User: My target is a TraR/DksA C4-type zinc finger protein from Sulfurovum sp. The site spans two helical stretches and the loop between them.

Target: MLNTKLEKDRLSIKTKLDKELIQTNAQIEELGSFADVVSPESSLGDVISFDPMNKEEVCQRELKRAYIRKRKLLFMLEHLEDISSFLCNVCGKEIAIERLLLMPKAGRCGDCATAS

Starting minibinder: SIDFSKFSSKEKAKAARDVFFIALYVLRKNGVPDALQKALKIARELRKVIANGTIEEIEKAIYKVNKDLKEPLSEKIVKEIIEEIRKALRKLQ

Modelled complex:
Amino acid sequence: MLNTKLEKDRLSIKTKLDKELIQTNAQIEELGSFADVVSPESSLGDVISFDPMNKEEVCQRELKRAYIRKRKLLFMLEHLEDISSFLCNVCGKEIAIERLLLMPKAGRCGDCATAS
Amino acid sequence: SIDFSKFSSKEKAKAARDVFFIALYVLRKNGVPDALQKALKIARELRKVIANGTIEEIEKAIYKVNKDLKEPLSEKIVKEIIEEIRKALRKLQ
């Protein structure tokens, strides 16, 4: 019979990647709406006077971060058939997606990486 | 005290956007992980308060969001966000 453990691991990781991608896409969309409003041509004054010089730069920087995150998530989805890169080489458990986003070649989960 | 029911719809929209940038600034300044996601969650909840609420309800809303975060913000950071928002809104009175 087929190895259902391996299929369960792929499904679990795919579900988490899909969730992260949906969230990242929502962040990009919401950031886009803020970028439109902070244009110099806005007729609305600032209701809250907080360091307004940086709003456009903040939006562009956050958009850049979100698009980079999106590319990494899509790359992981594309390579999910190589399940070993998503599993801890010490304990065999899933490596957290956030850890892989920071360290694609982590090799170990957070717990095994901090064990001494 | 600030009563958001006295704001025009354009002023409410601007307030909702500005509280997002204040939250994001404080979170990034303090090195908070997932700062963007957390700032967006705070902004979404505060938008509801800005629709028909008061500045006193801002504090309650931020604590409500924080309670539901996977990694809650420290009390110091929550109070800093609240204080910066209160300072910004008082300049409108």

Reply: Every structure and binding verdict here is a prediction from a modelled interface, not a measurement. Mutations always refer to binder residues.

User: On binder helix 1, Arg17 touches target Val37, and Phe21 touches target Phe34, Val38, Lys55, Val58 and Cys59. Helix 4's Glu84 has no stable contact. Would glutamine in place of Arg17, valine in place of Phe21 and tyrosine in place of Glu84 give a better binder?

Reply: Yes, a far better one is predicted, and it becomes the parent sequence. The binder shifts: Gln17 hydrogen-bonds to the target backbone at Phe34 and Val37, Val21 meets target Leu44, Phe50 and Lys55, and Tyr84 covers target Val47 and Ile48. Better packing on the hydrophobic loop may help, though no mutation can be credited alone.

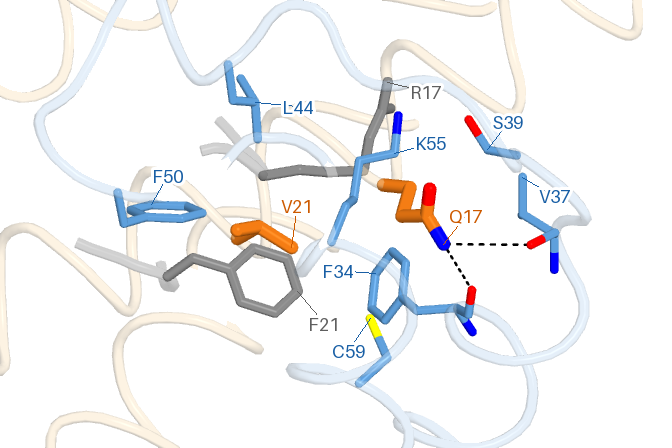
Valine in place of Phe21 and glutamine in place of Arg17 (old gray, new orange), with target Phe34, Val37 and Leu44 (blue). Here and below, any dashes link polar atoms that lie close in one sampled model; the description keeps to bonds found in a majority of the models.

User: Tyr25 touches target Ile48 and Lys87 target Val47; Glu11 and Lys64 lack stable contacts. Do asparagine in place of Glu11, glutamine in place of Tyr25, glutamate in place of Lys64 and arginine in place of Lys87 make binding less effective?

Reply: No, more effective by prediction, so this candidate becomes the parent sequence. Gln25 meets target Phe50 and Met53 and hydrogen-bonds to Asp51, possibly explaining the gain. The other mutations leave their own contacts unchanged.

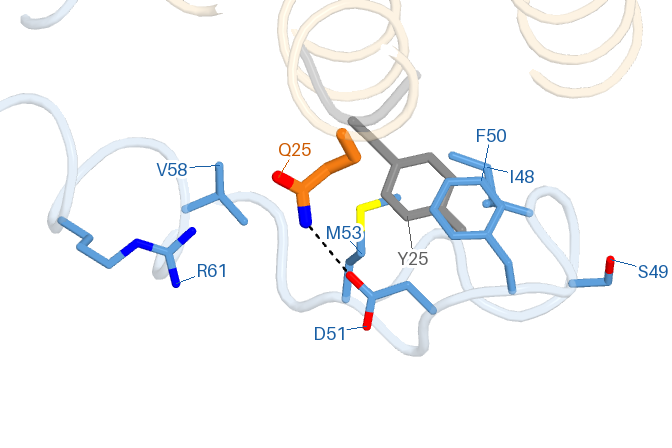
Glutamine in place of Tyr25, with target Phe50, Asp51 and Met53.

User: Phe20 touches target Leu31, Phe34 and Cys59, Ile22 target Leu44 and Ile48, and helix 2's Arg47 target Ser33 and Phe34. How do valine in place of Phe20, leucine in place of Ile22 and phenylalanine in place of Arg47 affect recognition?

Reply: Predicted recognition suffers greatly, and the binder cannot be placed reliably. Valine may underfill the hydrophobic patch beneath Phe20.

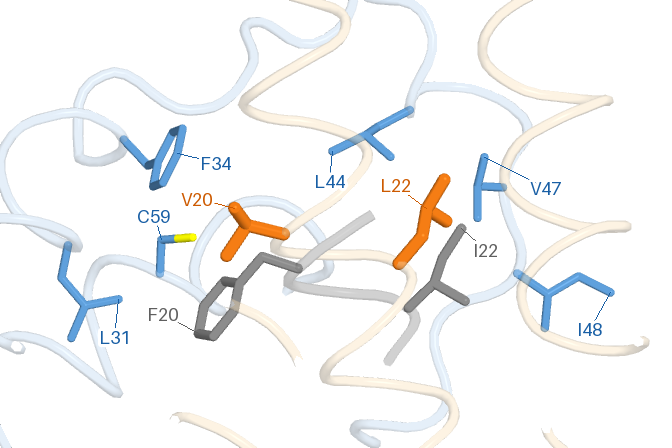
Valine in place of Phe20 and leucine in place of Ile22, with target Phe34 and Leu44.

User: Gln25 contacts target Phe50, Asp51 and Met53. Would ordering methionine in place of Gln25 give a better binder?

Reply: No, an equivalent one is expected. Methionine rests against target Ile48, Phe50 and Asp51, perhaps offsetting the lost hydrogen bond. The parent sequence stays, as it does whenever a candidate ties or loses.

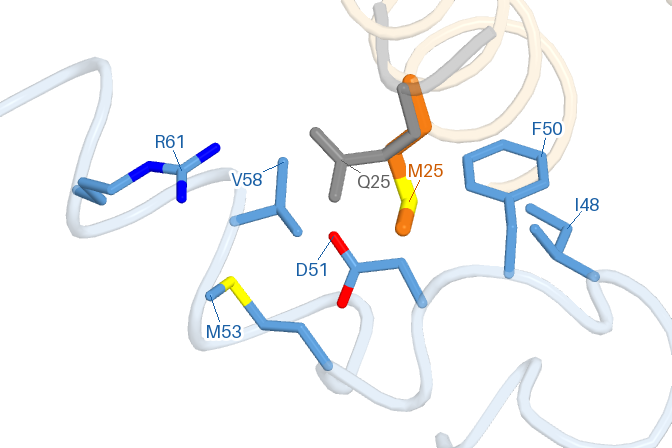
Methionine in place of Gln25, with target Ile48 and Phe50.

User: Asp18 and Arg28 form salt bridges with target Lys55 and Glu62 respectively, Arg87 touches target Val47, and Asn30 lacks a partner. Do glycine in place of Asp18, glutamine in place of Arg28, tyrosine in place of Asn30 and lysine in place of Arg87 weaken binding?

Reply: Yes, predicted binding weakens. Both salt bridges and some loop packing disappear, plausibly causing the decline. Glycine may also loosen helix 1.

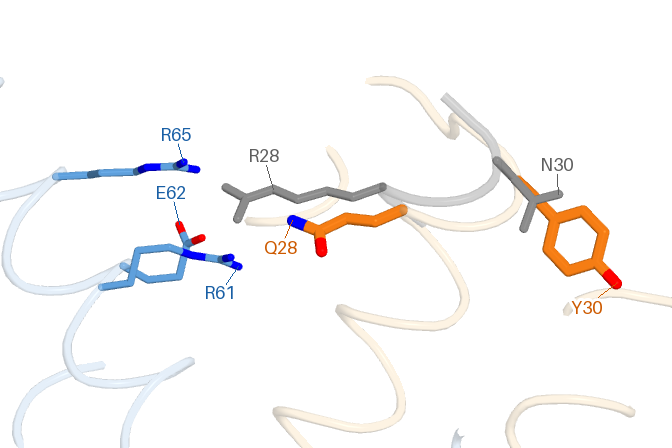
Glutamine in place of Arg28 and tyrosine in place of Asn30, with target Arg61 and Glu62.

User: Ala16 grazes target Phe34, Phe20 fills its hydrophobic patch, and Ile22 meets target Leu44 and Ile48. How do isoleucine in place of Ala16, tyrosine in place of Phe20 and tryptophan in place of Ile22 affect recognition?

Reply: Modelled recognition suffers. Ile16 presses against target Phe34, but Tyr20 loses target Cys59 and Trp22 only skims the loop. The larger aromatics may fit poorly.

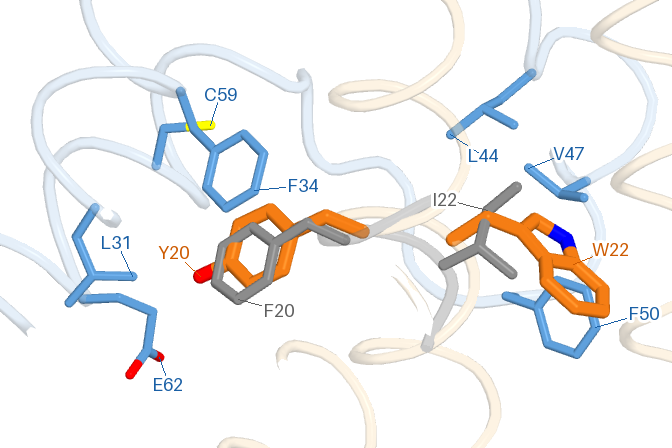
Tyrosine in place of Phe20 and tryptophan in place of Ile22, with target Phe34, Leu44 and Cys59.

User: Ala13 grazes target Val37, while Phe20 and Ala43 share target Phe34. Would threonine in place of Ala13, histidine in place of Phe20 and valine in place of Ala43 improve the binder?

Reply: No, it is predicted to be far worse, without a dependable binding arrangement. Histidine may be too polar here, and valine may crowd target Phe34.

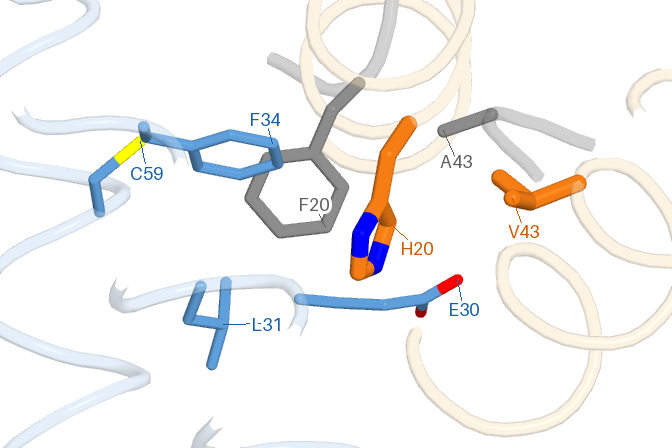
Histidine in place of Phe20 and valine in place of Ala43, with target Leu31 and Phe34.

User: Lys14 skims target Val37 through Pro40, Arg44 pairs with target Glu30, and Arg87 touches target Val47. Do serine in place of Lys14, lysine in place of Arg44 and glycine in place of Arg87 make binding less effective?

Reply: No, equally effective by prediction. Lys44 keeps the salt bridge, and Ser14 hydrogen-bonds to target Ser39 and Lys55, perhaps balancing reduced packing at Gly87.

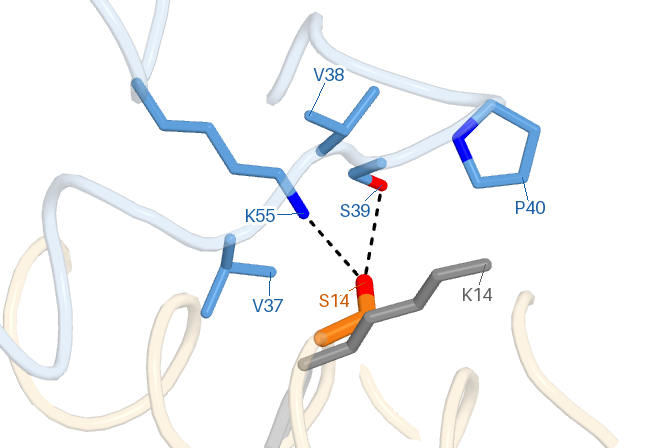
Serine in place of Lys14, with target Ser39 and Lys55.

User: Ala16 grazes target Phe34, Asp18 pairs with target Lys55, and Ile22 touches target Leu44 and Ile48. How do glutamate in place of Ala16, asparagine in place of Asp18 and leucine in place of Ile22 affect recognition?

Reply: Predicted recognition looks essentially the same. Asn18 still touches target Lys55, and Leu22 moves to target Met53, suggesting that this salt bridge is dispensable.

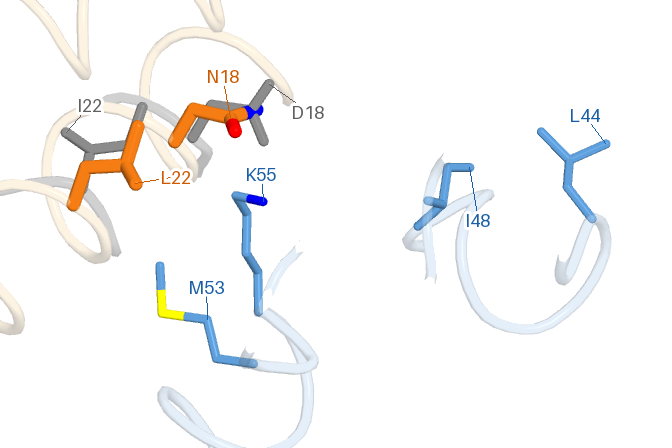
Leucine in place of Ile22 and asparagine in place of Asp18, with target Met53 and Lys55.

User: Lys29 rests on target Phe50. Would methionine in place of Lys29 give a better binder?

Reply: No, an equivalent one is predicted. Methionine keeps that contact, which probably depends on a long nonpolar stretch rather than charge.

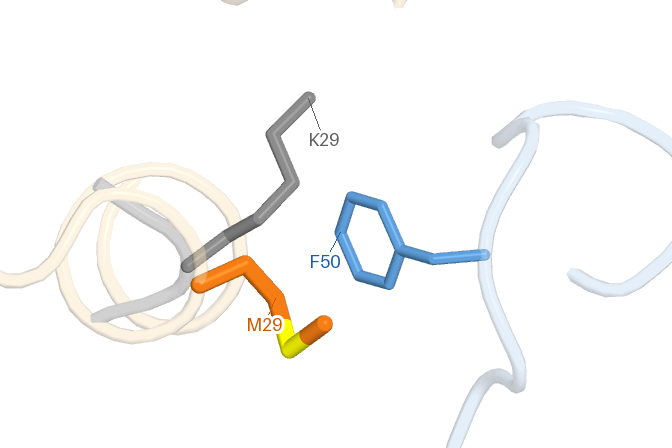
Methionine in place of Lys29, with target Phe50.

User: Phe20 contacts target Leu31, Phe34 and Cys59. Does tryptophan in place of Phe20 weaken binding?

Reply: Yes, computed binding weakens. Tryptophan keeps those partners, but binder Arg47 loses target Phe34. The bigger ring may disturb neighbouring packing.

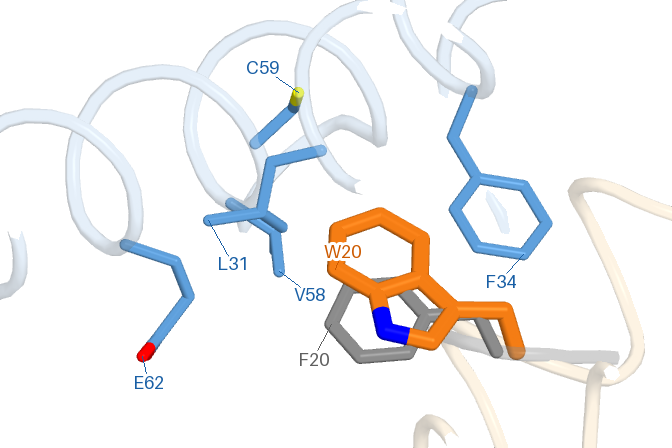
Tryptophan in place of Phe20, with target Leu31, Phe34 and Cys59.

User: Gln25, Val26 and Tyr84 share target Phe50; Tyr84 and Arg87 share target Val47. How do tyrosine in place of Gln25, isoleucine in place of Val26, asparagine in place of Tyr84 and lysine in place of Arg87 affect recognition?

Reply: Modelled recognition is essentially unchanged. Those Phe50 contacts vanish, but Tyr25 and Asn84 touch target Ile48, and Lys87 hydrogen-bonds to the backbone of target Asp46, possibly compensating.

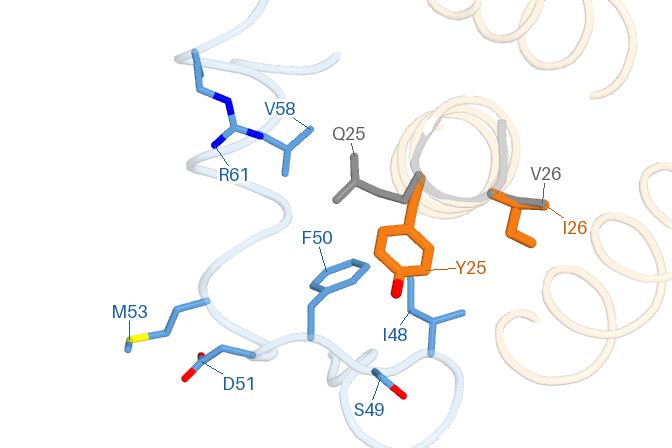
Tyrosine in place of Gln25 and isoleucine in place of Val26, with target Ile48 and Phe50.

User: Gln25 hydrogen-bonds to target Asp51. Would ordering isoleucine in place of Gln25 improve the binder?

Reply: No, predicted binding is equivalent. Isoleucine lies against target Ile48, Phe50 and Met53, so hydrophobic contact apparently substitutes for that bond.

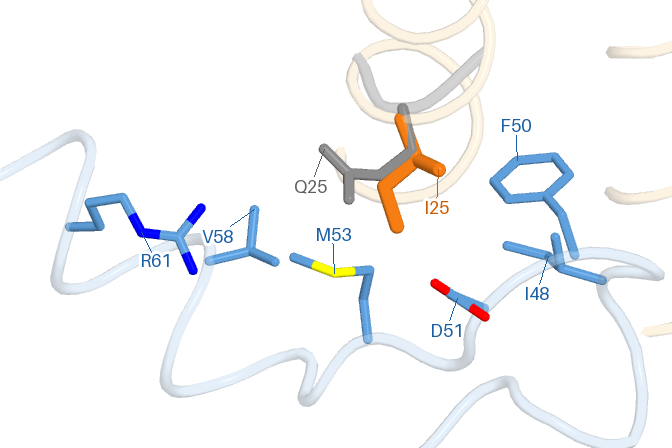
Isoleucine in place of Gln25, with target Ile48, Phe50 and Met53.

User: Ile22 touches target Leu44 and Ile48, Arg28 pairs with target Glu62, and Leu40 meets target Gln27. Do tryptophan in place of Ile22, asparagine in place of Arg28 and tyrosine in place of Leu40 make binding less effective?

Reply: Yes, far less effective by prediction, with no reliable placement. Added bulk and a lost salt bridge could both contribute.

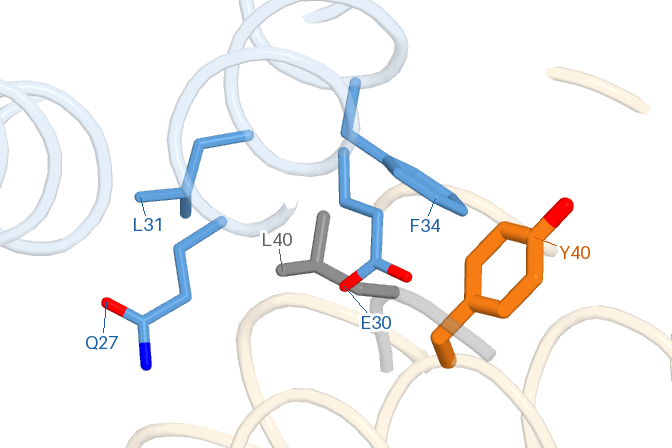
Tyrosine in place of Leu40, with target Gln27, Glu30 and Leu31.

User: Ala13 grazes target Val37; Val21 touches target Leu44, Met53, Lys55 and Val58; Gln25 and Tyr84 share target Phe50. How do tyrosine in place of Ala13, tyrosine in place of Val21, valine in place of Gln25 and methionine in place of Tyr84 affect recognition?

Reply: Predicted recognition suffers severely, and no trustworthy complex emerges. Tyr21 may overfill valine's space, though this candidate does not isolate it.

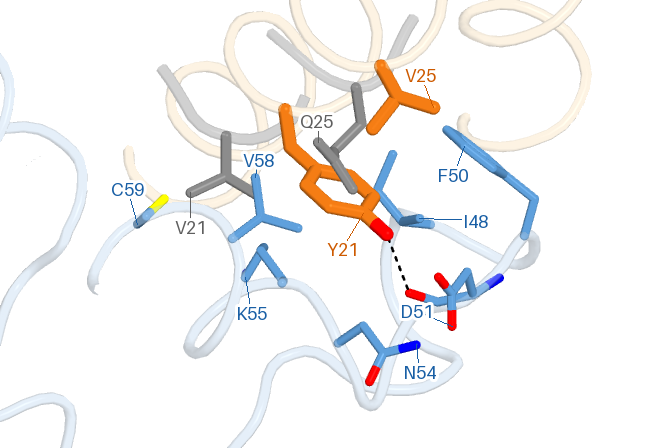
Tyrosine in place of Val21 and valine in place of Gln25, with target Phe50, Lys55 and Val58.

User: Asp18 and Arg44 pair with target Lys55 and Glu30, Phe20 meets target Phe34, and Tyr84 covers the loop. Would proline in place of Asp18, tyrosine in place of Phe20, lysine in place of Arg44 and glutamate in place of Tyr84 give a better binder?

Reply: No, a far worse one is expected, its placement uncertain. Proline may disrupt helix 1, and glutamate probably suits the hydrophobic loop poorly.

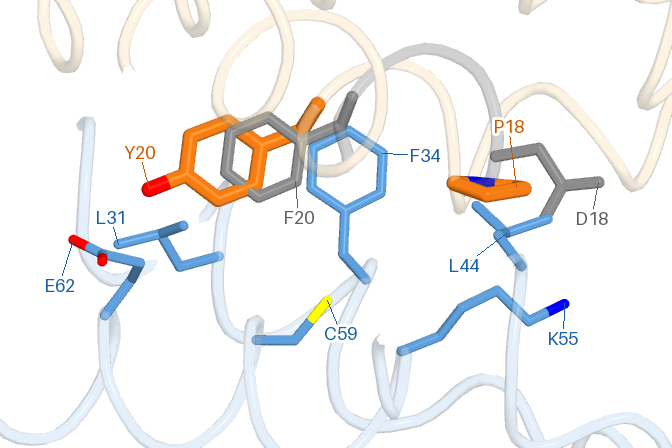
Tyrosine in place of Phe20 and proline in place of Asp18, overlaid on the parent's pose, with target Phe34 and Lys55.

User: Gln17 bonds to target Phe34's backbone, Ala43 touches that residue, Arg28 pairs with target Glu62, and Ala88 meets target Val47. Do methionine in place of Gln17, glutamine in place of Arg28 and glycine in place of both Ala43 and Ala88 weaken binding?

Reply: Yes, predicted binding weakens greatly. Met17 keeps contact but loses the backbone bond, Gln28 trades its salt bridge for hydrogen bonds, and both glycines merely brush the target. These losses, plus more flexible helices, may add up.

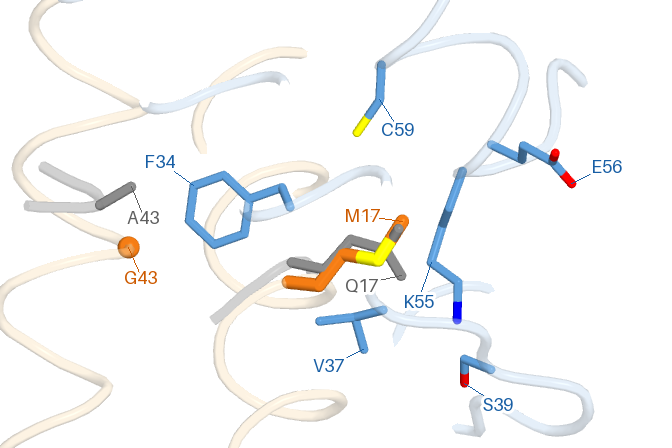
Methionine in place of Gln17 and glycine in place of Ala43, with target Phe34 and Val37.

User: Leu24, on helix 1, touches target Glu62. How does methionine in place of Leu24 affect recognition?

Reply: Predicted recognition improves, making this the parent sequence. Met24 keeps target Glu62 and adds Val58, which binder Gln25 now touches too. Methionine's longer, flexible chain probably reaches surface that branched leucine cannot.

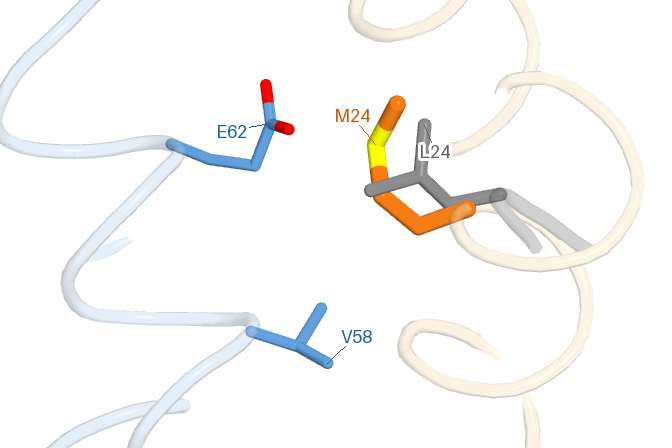
Methionine in place of Leu24, with target Val58 and Glu62.

User: Lys91 pairs with target Asp46 and touches target Val47; Asn30 and Arg90 lack stable contacts. Would tyrosine in place of Asn30, glutamate in place of Arg90 and arginine in place of Lys91 give a better binder?

Reply: No, a far worse one is predicted. Arg91 loses the salt bridge, and binder Lys29 and Ala43 lose target Phe50 and Phe34 respectively. These changes hardly explain so large a drop.

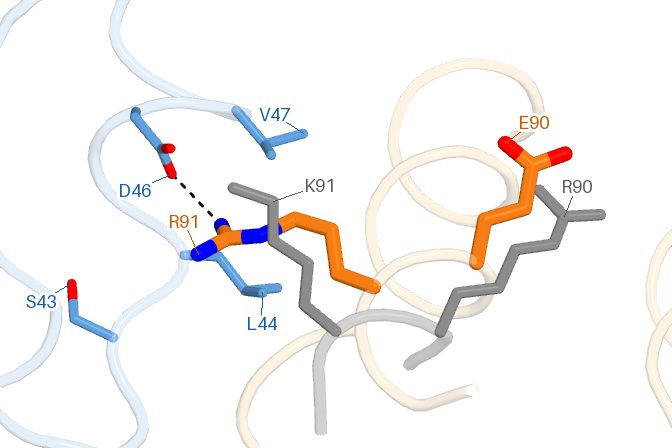
Arginine in place of Lys91 and glutamate in place of Arg90, with target Asp46 and Val47.

User: Which candidate is best overall?

Reply: The one carrying Asn11, Gln17, Val21, Met24, Gln25, Glu64, Tyr84 and Arg87. It is predicted to bind far better than the starting design, with a confidently modelled interface.

Final sequence: SIDFSKFSSKNKAKAAQDVFVIAMQVLRKNGVPDALQKALKIARELRKVIANGTIEEIEKAIYEVNKDLKEPLSEKIVKEIIEYIRRALRKLQ

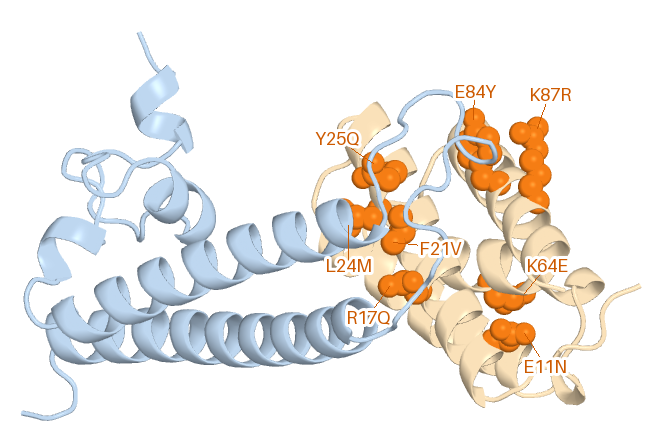
The final complex, with the target pale blue, the binder pale orange and mutated side chains as orange spheres.

User: What does this target want from a binder?

Reply: The predictions favor closely fitted hydrophobic side chains along helix 1: phenylalanine at 20 against target Leu31, Phe34 and Cys59, methionine at 24 reaching target Val58, and probably a compact valine at 21. Position 25 accepts glutamine, methionine or isoleucine, and 29 accepts lysine or methionine.

Evidence from combined mutations is less certain. It favors glutamine at 17 for backbone hydrogen bonds, alanine at 43 against target Phe34, and an uncharged residue at 84 over target Val47 and Ile48. It also favors Arg28, a positive residue at 44 and Lys91, facing target Glu62, Glu30 and Asp46 respectively.

The predictions disfavor tryptophan at 20 and, more tentatively, other replacements there, large aromatics at 21 or 22, proline at 18, and glycine at 18, 43 or 88.